# An antibody Fv against a helical face of a DUF6922 protein

A helix-borne tyrosine sat at the heart of the site on this DUF6922 domain-containing protein from Bacteroidales. Hydrophobic side chains surrounded it, and charged ones lined the edges.

Target sequence: MSSQECIGRLSSHLFWDIDLAQADMDRAPAQIVQRVLEYGELSDWRLIRDYYGLDKIVEVCKQLRTLDPVCLSYICAISQTRKEDYRCYRIRQSNPTPWNS

Starting Fv: VH: EVQLVQSGAEVKKPGESLKISCKGSGYTWDDYGIGWVRQMPGKGLEWMGIIFYWYSETRYSPSFQGQVTISADKSITTAYLQWSSLKASDTAMYYCARVDEDDFSAFYYWGQGTLVTVSS VL: DIVMTQTPLSSPVTLGQPASISCRSSQSLVASDGNNYLSWLQQRPGQPPRLLIYKASNRASGVPDRFSGSGAGTDFTLKISRVEAEDVGVYYCMQGLQYPWTFGGGTKVEIK

This is the structural model for those sequences.
Amino acid sequence: MSSQECIGRLSSHLFWDIDLAQADMDRAPAQIVQRVLEYGELSDWRLIRDYYGLDKIVEVCKQLRTLDPVCLSYICAISQTRKEDYRCYRIRQSNPTPWNS
Amino acid sequence: EVQLVQSGAEVKKPGESLKISCKGSGYTWDDYGIGWVRQMPGKGLEWMGIIFYWYSETRYSPSFQGQVTISADKSITTAYLQWSSLKASDTAMYYCARVDEDDFSAFYYWGQGTLVTVSS
Amino acid sequence: DIVMTQTPLSSPVTLGQPASISCRSSQSLVASDGNNYLSWLQQRPGQPPRLLIYKASNRASGVPDRFSGSGAGTDFTLKISRVEAEDVGVYYCMQGLQYPWTFGGGTKVEIK
């Protein structure tokens, strides 16, 4: 499946703020992976899992500055990785949530 | 309290299909995984695989990949273990078990077991 | 796959005396967070397994303090300080570090 074919099959609500004609699965995987995890449907997850593979998705997630805690837990569980390996988790630990809630 | 209640014992013949269930209660099922463990008569425990409800992702032990199907219906908080064609060697006790939100590396809660007997 | 080897196969114990069960893994169970992903399960006769110890040394909720886990890396021990009649059963170690998860062969504890 080509990058543009995959983009065309992803849920349109994931790209409300970008030009789909300029979207590229291979140039901006971090943005796509995060949006699918946080706002995607089951079909969107299956598309990116099949396109990138789990190893690539994990590699991308480890470098994200933010990721919803539920989505982080899911990625850790299915990949048998630990939250401490993720940039977003370490950033959260240094900025405790009490004033964010 | 967390409870896992499995479907009842089954007596089957080789070649028949079977789907057994594990229904959970006492918590929200959004973030949890359910694993399946086989125990053959007089033998130890074998990890068959696990399913996570968020996107229904599964992991199978290589020994069971392609031999069984693990699935779930999170709308009724139920996981399933399924055979398309049973063999006599599938005779065993089957347990479902749940991981914890904070520790996905251990089974904190166990069902009562489902005995499956496959014989001519 | 990570091979888990338990010894002894059977441990007959006098009531009130200690029991010690060993588990060895074919590779280290230490994860990047520093934890050892080794758990201990108890299976009483006719019952499903029950979690006793997680992450090598932490007792699960409701588990009596006579059960303790220790060890790191590839060598782990479950100790029962004073065996009671209700402790009869088979004990399994399990690694949860990586898929596929694997169990030790089991150790039968019985009262002599």

All structures and binding effects here were computed rather than measured, and would need confirming by experiment. Numbering runs sequentially along each chain and follows no antibody scheme. Binder residues carry VH or VL, and residues without a chain label are the target's.

## The heavy-chain loops over the Y74 helix

VH F104L, in CDR-H3, ranked lower than the starting design, which remained the baseline. The phenylalanine had rested against target S73 and A77. With leucine the complex could not be modelled reliably, leaving no contacts to explain the loss.

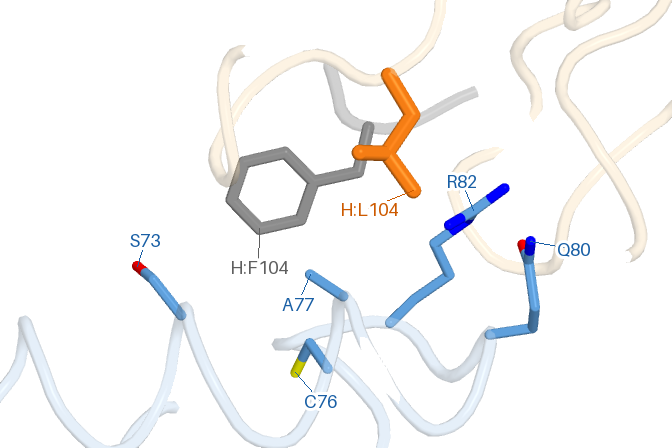
VH F104L, with the old side chain gray, the new one orange, and target S73, C76, A77, Q80 and R82 blue. Only one of the repeated predictions is pictured each time, with dashes for its possible hydrogen bonds; only those that persist from model to model count as bonds in the text.

VH W54L, in CDR-H2, was strongly favored by the calculation and became the baseline. Leucine touched target V70 and Y74 just as tryptophan had. The difference appeared next door, where VH Y55 gained a hydrogen bond to the L37 backbone and packing against L37 and E41. The smaller side chain probably kept the hydrophobic contact while letting its neighbor settle closer.

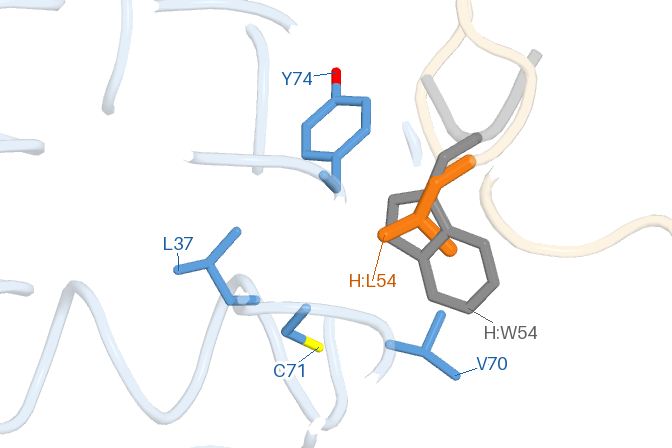
VH W54L beside target L37, V70, C71 and Y74.

## The light-chain edge

With VL S32Y, in CDR-L1, predicted affinity decreased sharply. Serine had hydrogen-bonded to target D85, and the tyrosine variant had no dependable placement. Tyrosine keeps a hydroxyl, but carries it at the end of a bulky ring, probably too far out to make the same bond.

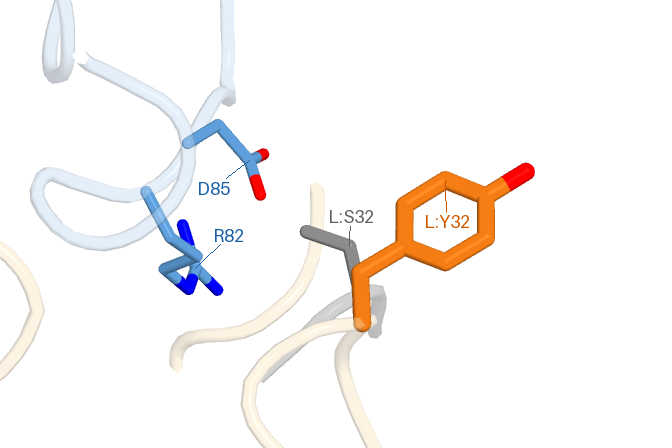
VL S32Y with target R82 and D85.

VL Q98T, in CDR-L3, was predicted to be neutral and was not kept. Glutamine and threonine each only grazed target Q80, so little seemed to depend on either.

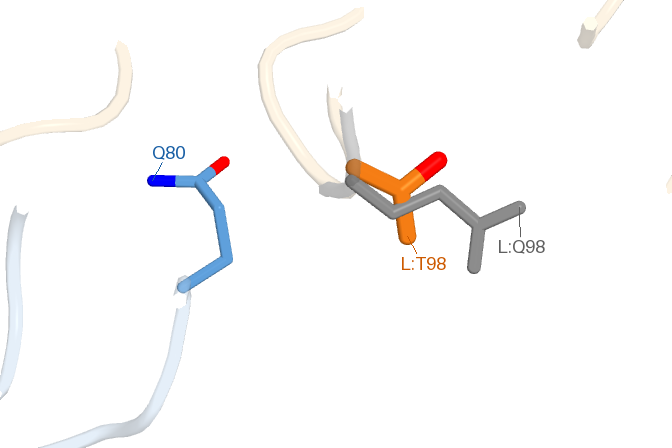
VL Q98T near target Q80.

## The aromatic core

VH Y55M, in CDR-H2, was disfavored. Methionine preserved the packing on target L37, L42, W45 and Y74, but lost the E41 contact and the hydrogen bonds to the backbone of V36, L37 and G40. Nearby, VH S56 picked up L42, while VH E57 and VH R59 lost packing on W45 and I78, respectively. Hydrophobic bulk alone apparently could not replace a ring tipped with a hydroxyl.

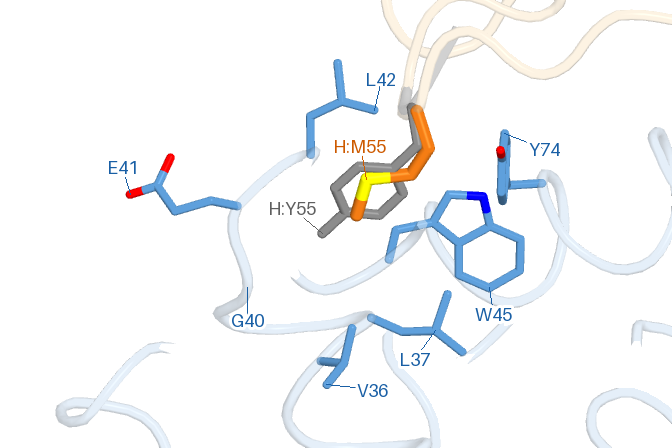
VH Y55M among target V36, L37, G40, E41, L42, W45 and Y74.

VH F104S ranked level with the baseline and was not carried forward. Serine gave up the ring's packing on target S73 and only brushed A77, and VL W101 lost its hydrogen bond to Q80. The ring therefore looked dispensable here. The contacts did not explain why leucine had fared worse, though it was tried on a different baseline.

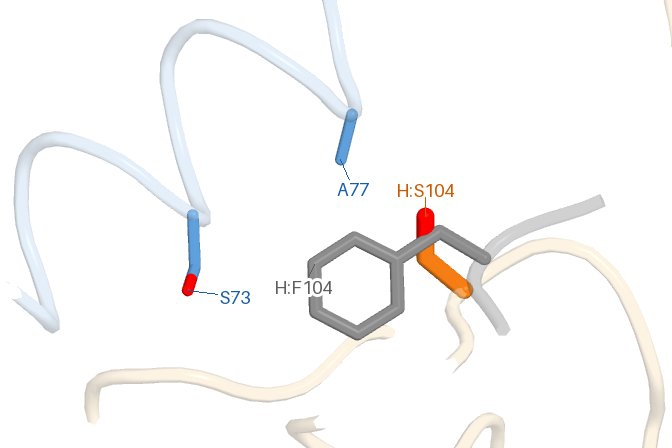
VH F104S with target S73 and A77.

VH F52M, in CDR-H2, was predicted to be strongly deleterious. Phenylalanine had covered target Y74, A77 and I78, and methionine yielded no convincing complex. A flat, rigid ring may fit this helical surface better than a flexible chain.

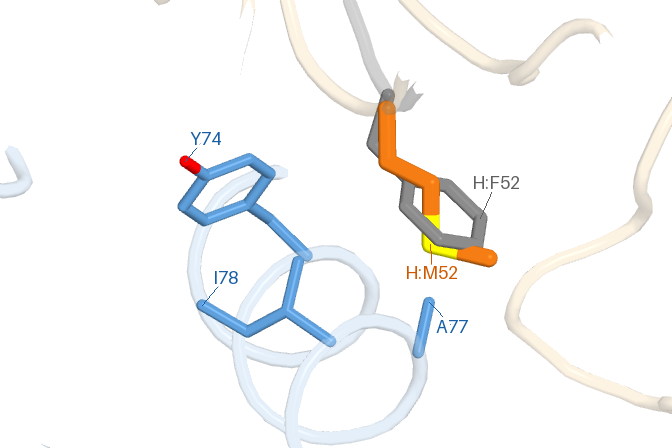
VH F52M laid onto the earlier design's pose, with target Y74, A77 and I78.

## The light chain around R82

VL D33E, in CDR-L1, left predicted affinity essentially unchanged, and aspartate stayed. Both acids lay against target R82 and E84, so the extra methylene did not relieve the closeness of like charges at E84.

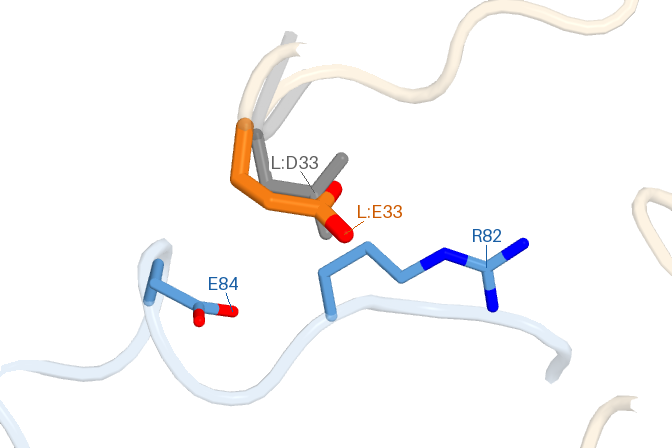
VL D33E beside target R82 and E84.

VL G96E, in CDR-L3, ranked far lower. Glycine had made only glancing contact with target Q80 and R82, and the variant could not be placed with confidence. Glutamate may have lacked room or distorted the loop, whatever attraction R82 offered.

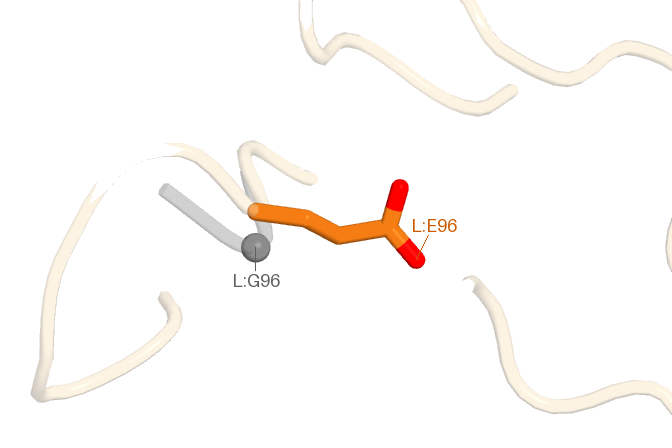
VL G96E laid onto the earlier design's pose, with no target residue close enough to draw.

## The first loop of each chain

VH W29A, in CDR-H1, was predicted to be beneficial and joined the baseline. Neither residue had a persistent target contact. However, VH E101 in CDR-H3 now packed against S73, Y74 and A77, while packing was lost between VH E57 and W45, VH R59 and I78, and VL D33 and E84. The benefit was presumably indirect, with removal of the indole letting the loops rearrange over the helix.

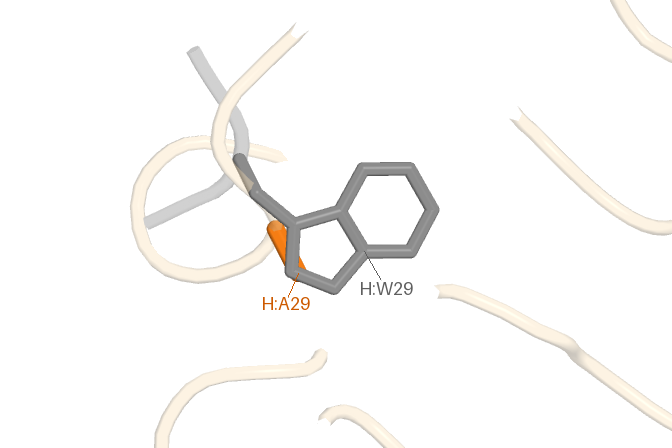
VH W29A, with no target residue close enough to draw.

The calculation strongly disfavored VL S32I. Isoleucine cannot make serine's side-chain hydrogen bond to target D85, and no reliable pose emerged. Together with the tyrosine result, this suggested a need for something both small and polar.

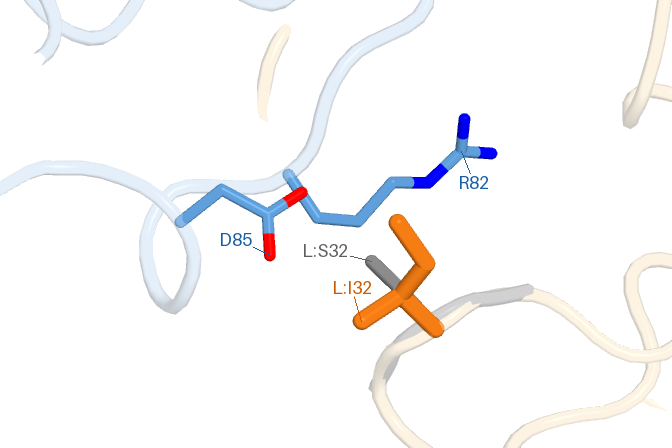
VL S32I laid onto the earlier design's pose, with target R82 and D85.

## Along the helix from S73 to Q80

Predicted affinity increased with VH R59N, in CDR-H2, and this variant became the baseline. Arginine had hydrogen-bonded to the backbone of target I78, whereas asparagine made no lasting contact, so the contacts did not explain the gain. Holding a long, charged side chain there may have cost more than its bond returned.

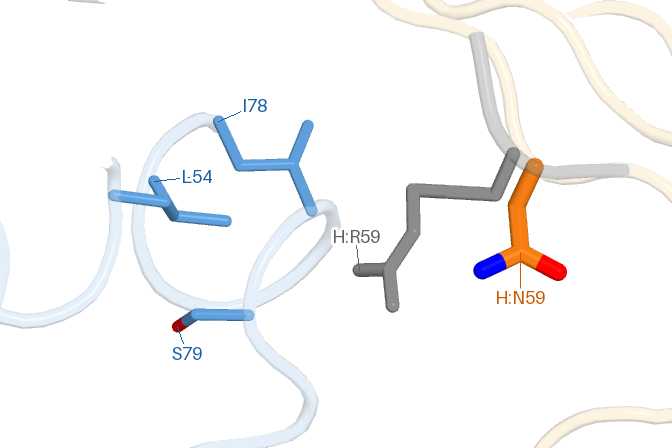
VH R59N with the target's L54, I78 and S79.

VH F52N ranked far below the baseline. The ring that had lain across target Y74, A77 and I78 gave way to a small amide, and again the binding mode became uncertain. Since polar and hydrophobic replacements both fared badly, the aromatic shape itself probably mattered.

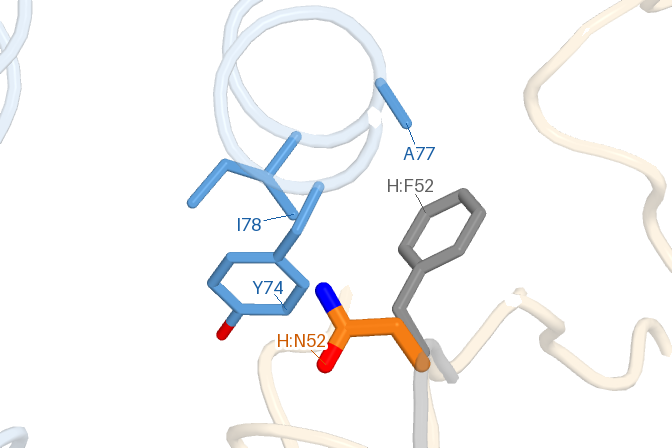
VH F52N laid onto the earlier design's pose, with target Y74, A77 and I78.

VL Y99H, in CDR-L3, brought a large decrease in predicted affinity. Tyrosine had hydrogen-bonded to the target A77 backbone and packed against Q80, with a backbone hydrogen bond there too. Histidine gave no trustworthy complex, perhaps because its shorter side chain could not span the same distance.

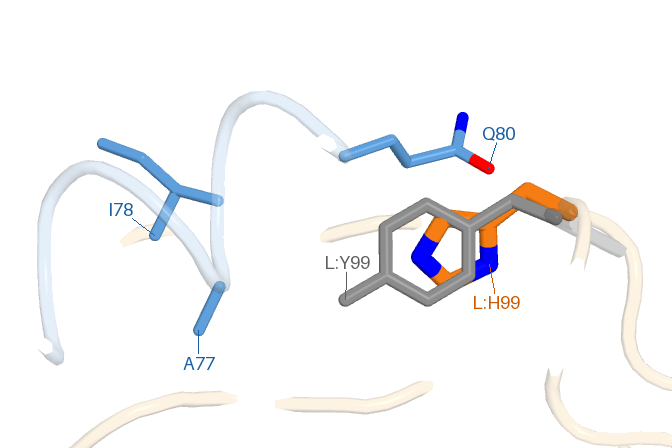
VL Y99H laid onto the earlier design's pose, with target A77, I78 and Q80.

VH D102H, in CDR-H3, came out neutral in the calculation and was not adopted. Aspartate had a hydrogen bond to target S73 and a salt bridge to K83, while histidine scarcely reached S73. New hydrogen bonds to S73 from VH D31 and VH E101, along with VH L54 packing on V70, may have compensated.

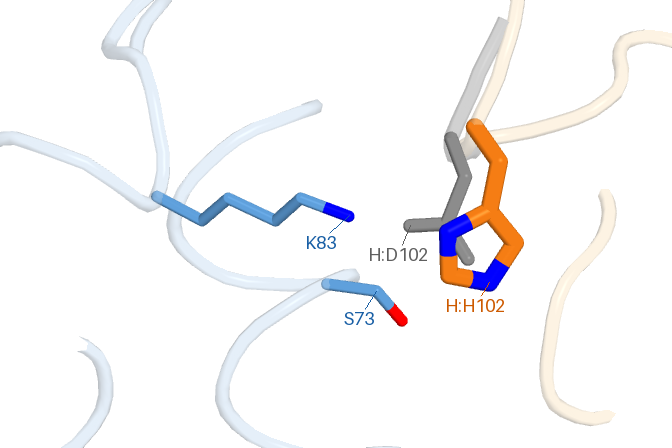
VH D102H with target S73 and K83.

## The interface as a whole

The best design carried VH W29A/W54L/R59N with an unchanged light chain, and ranked far higher than the start.

Final Fv: VH: EVQLVQSGAEVKKPGESLKISCKGSGYTADDYGIGWVRQMPGKGLEWMGIIFYLYSETNYSPSFQGQVTISADKSITTAYLQWSSLKASDTAMYYCARVDEDDFSAFYYWGQGTLVTVSS VL: DIVMTQTPLSSPVTLGQPASISCRSSQSLVASDGNNYLSWLQQRPGQPPRLLIYKASNRASGVPDRFSGSGAGTDFTLKISRVEAEDVGVYYCMQGLQYPWTFGGGTKVEIK

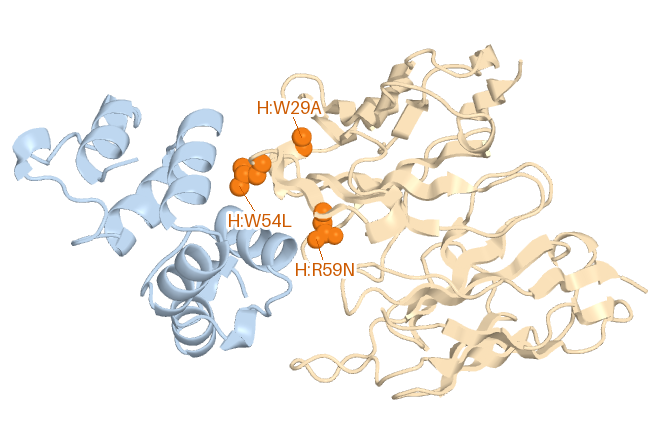
The final complex, with the target pale blue, the binder pale orange and the side chains that differ from the start as orange spheres.

The predictions favored a binder built on aromatic anchors: VH F52 across target Y74, A77 and I78, VH Y55 reaching the backbone of V36, L37 and G40, and VL Y99 spanning A77 and Q80. Around them they preferred less bulk, with leucine at VH 54 against C71 and Y74, and with alanine at VH 29 and asparagine at VH 59, neither in steady contact. On the light chain they favored serine at VL 32 and glycine at VL 96.

Acidic side chains completed the modelled interface. VH E57 paired with R49 and VH E101 lay along the helix, though neither was edited, while the salt bridge from VH D102 to K83 appeared replaceable. VL 33 and VL 98 tolerated the polar swaps tried, and VH 104 gave mixed results. The calculations argued against replacing the aromatic anchors with flexible or shorter side chains, and against adding bulk at VL 32 or a long, charged side chain at VL 96.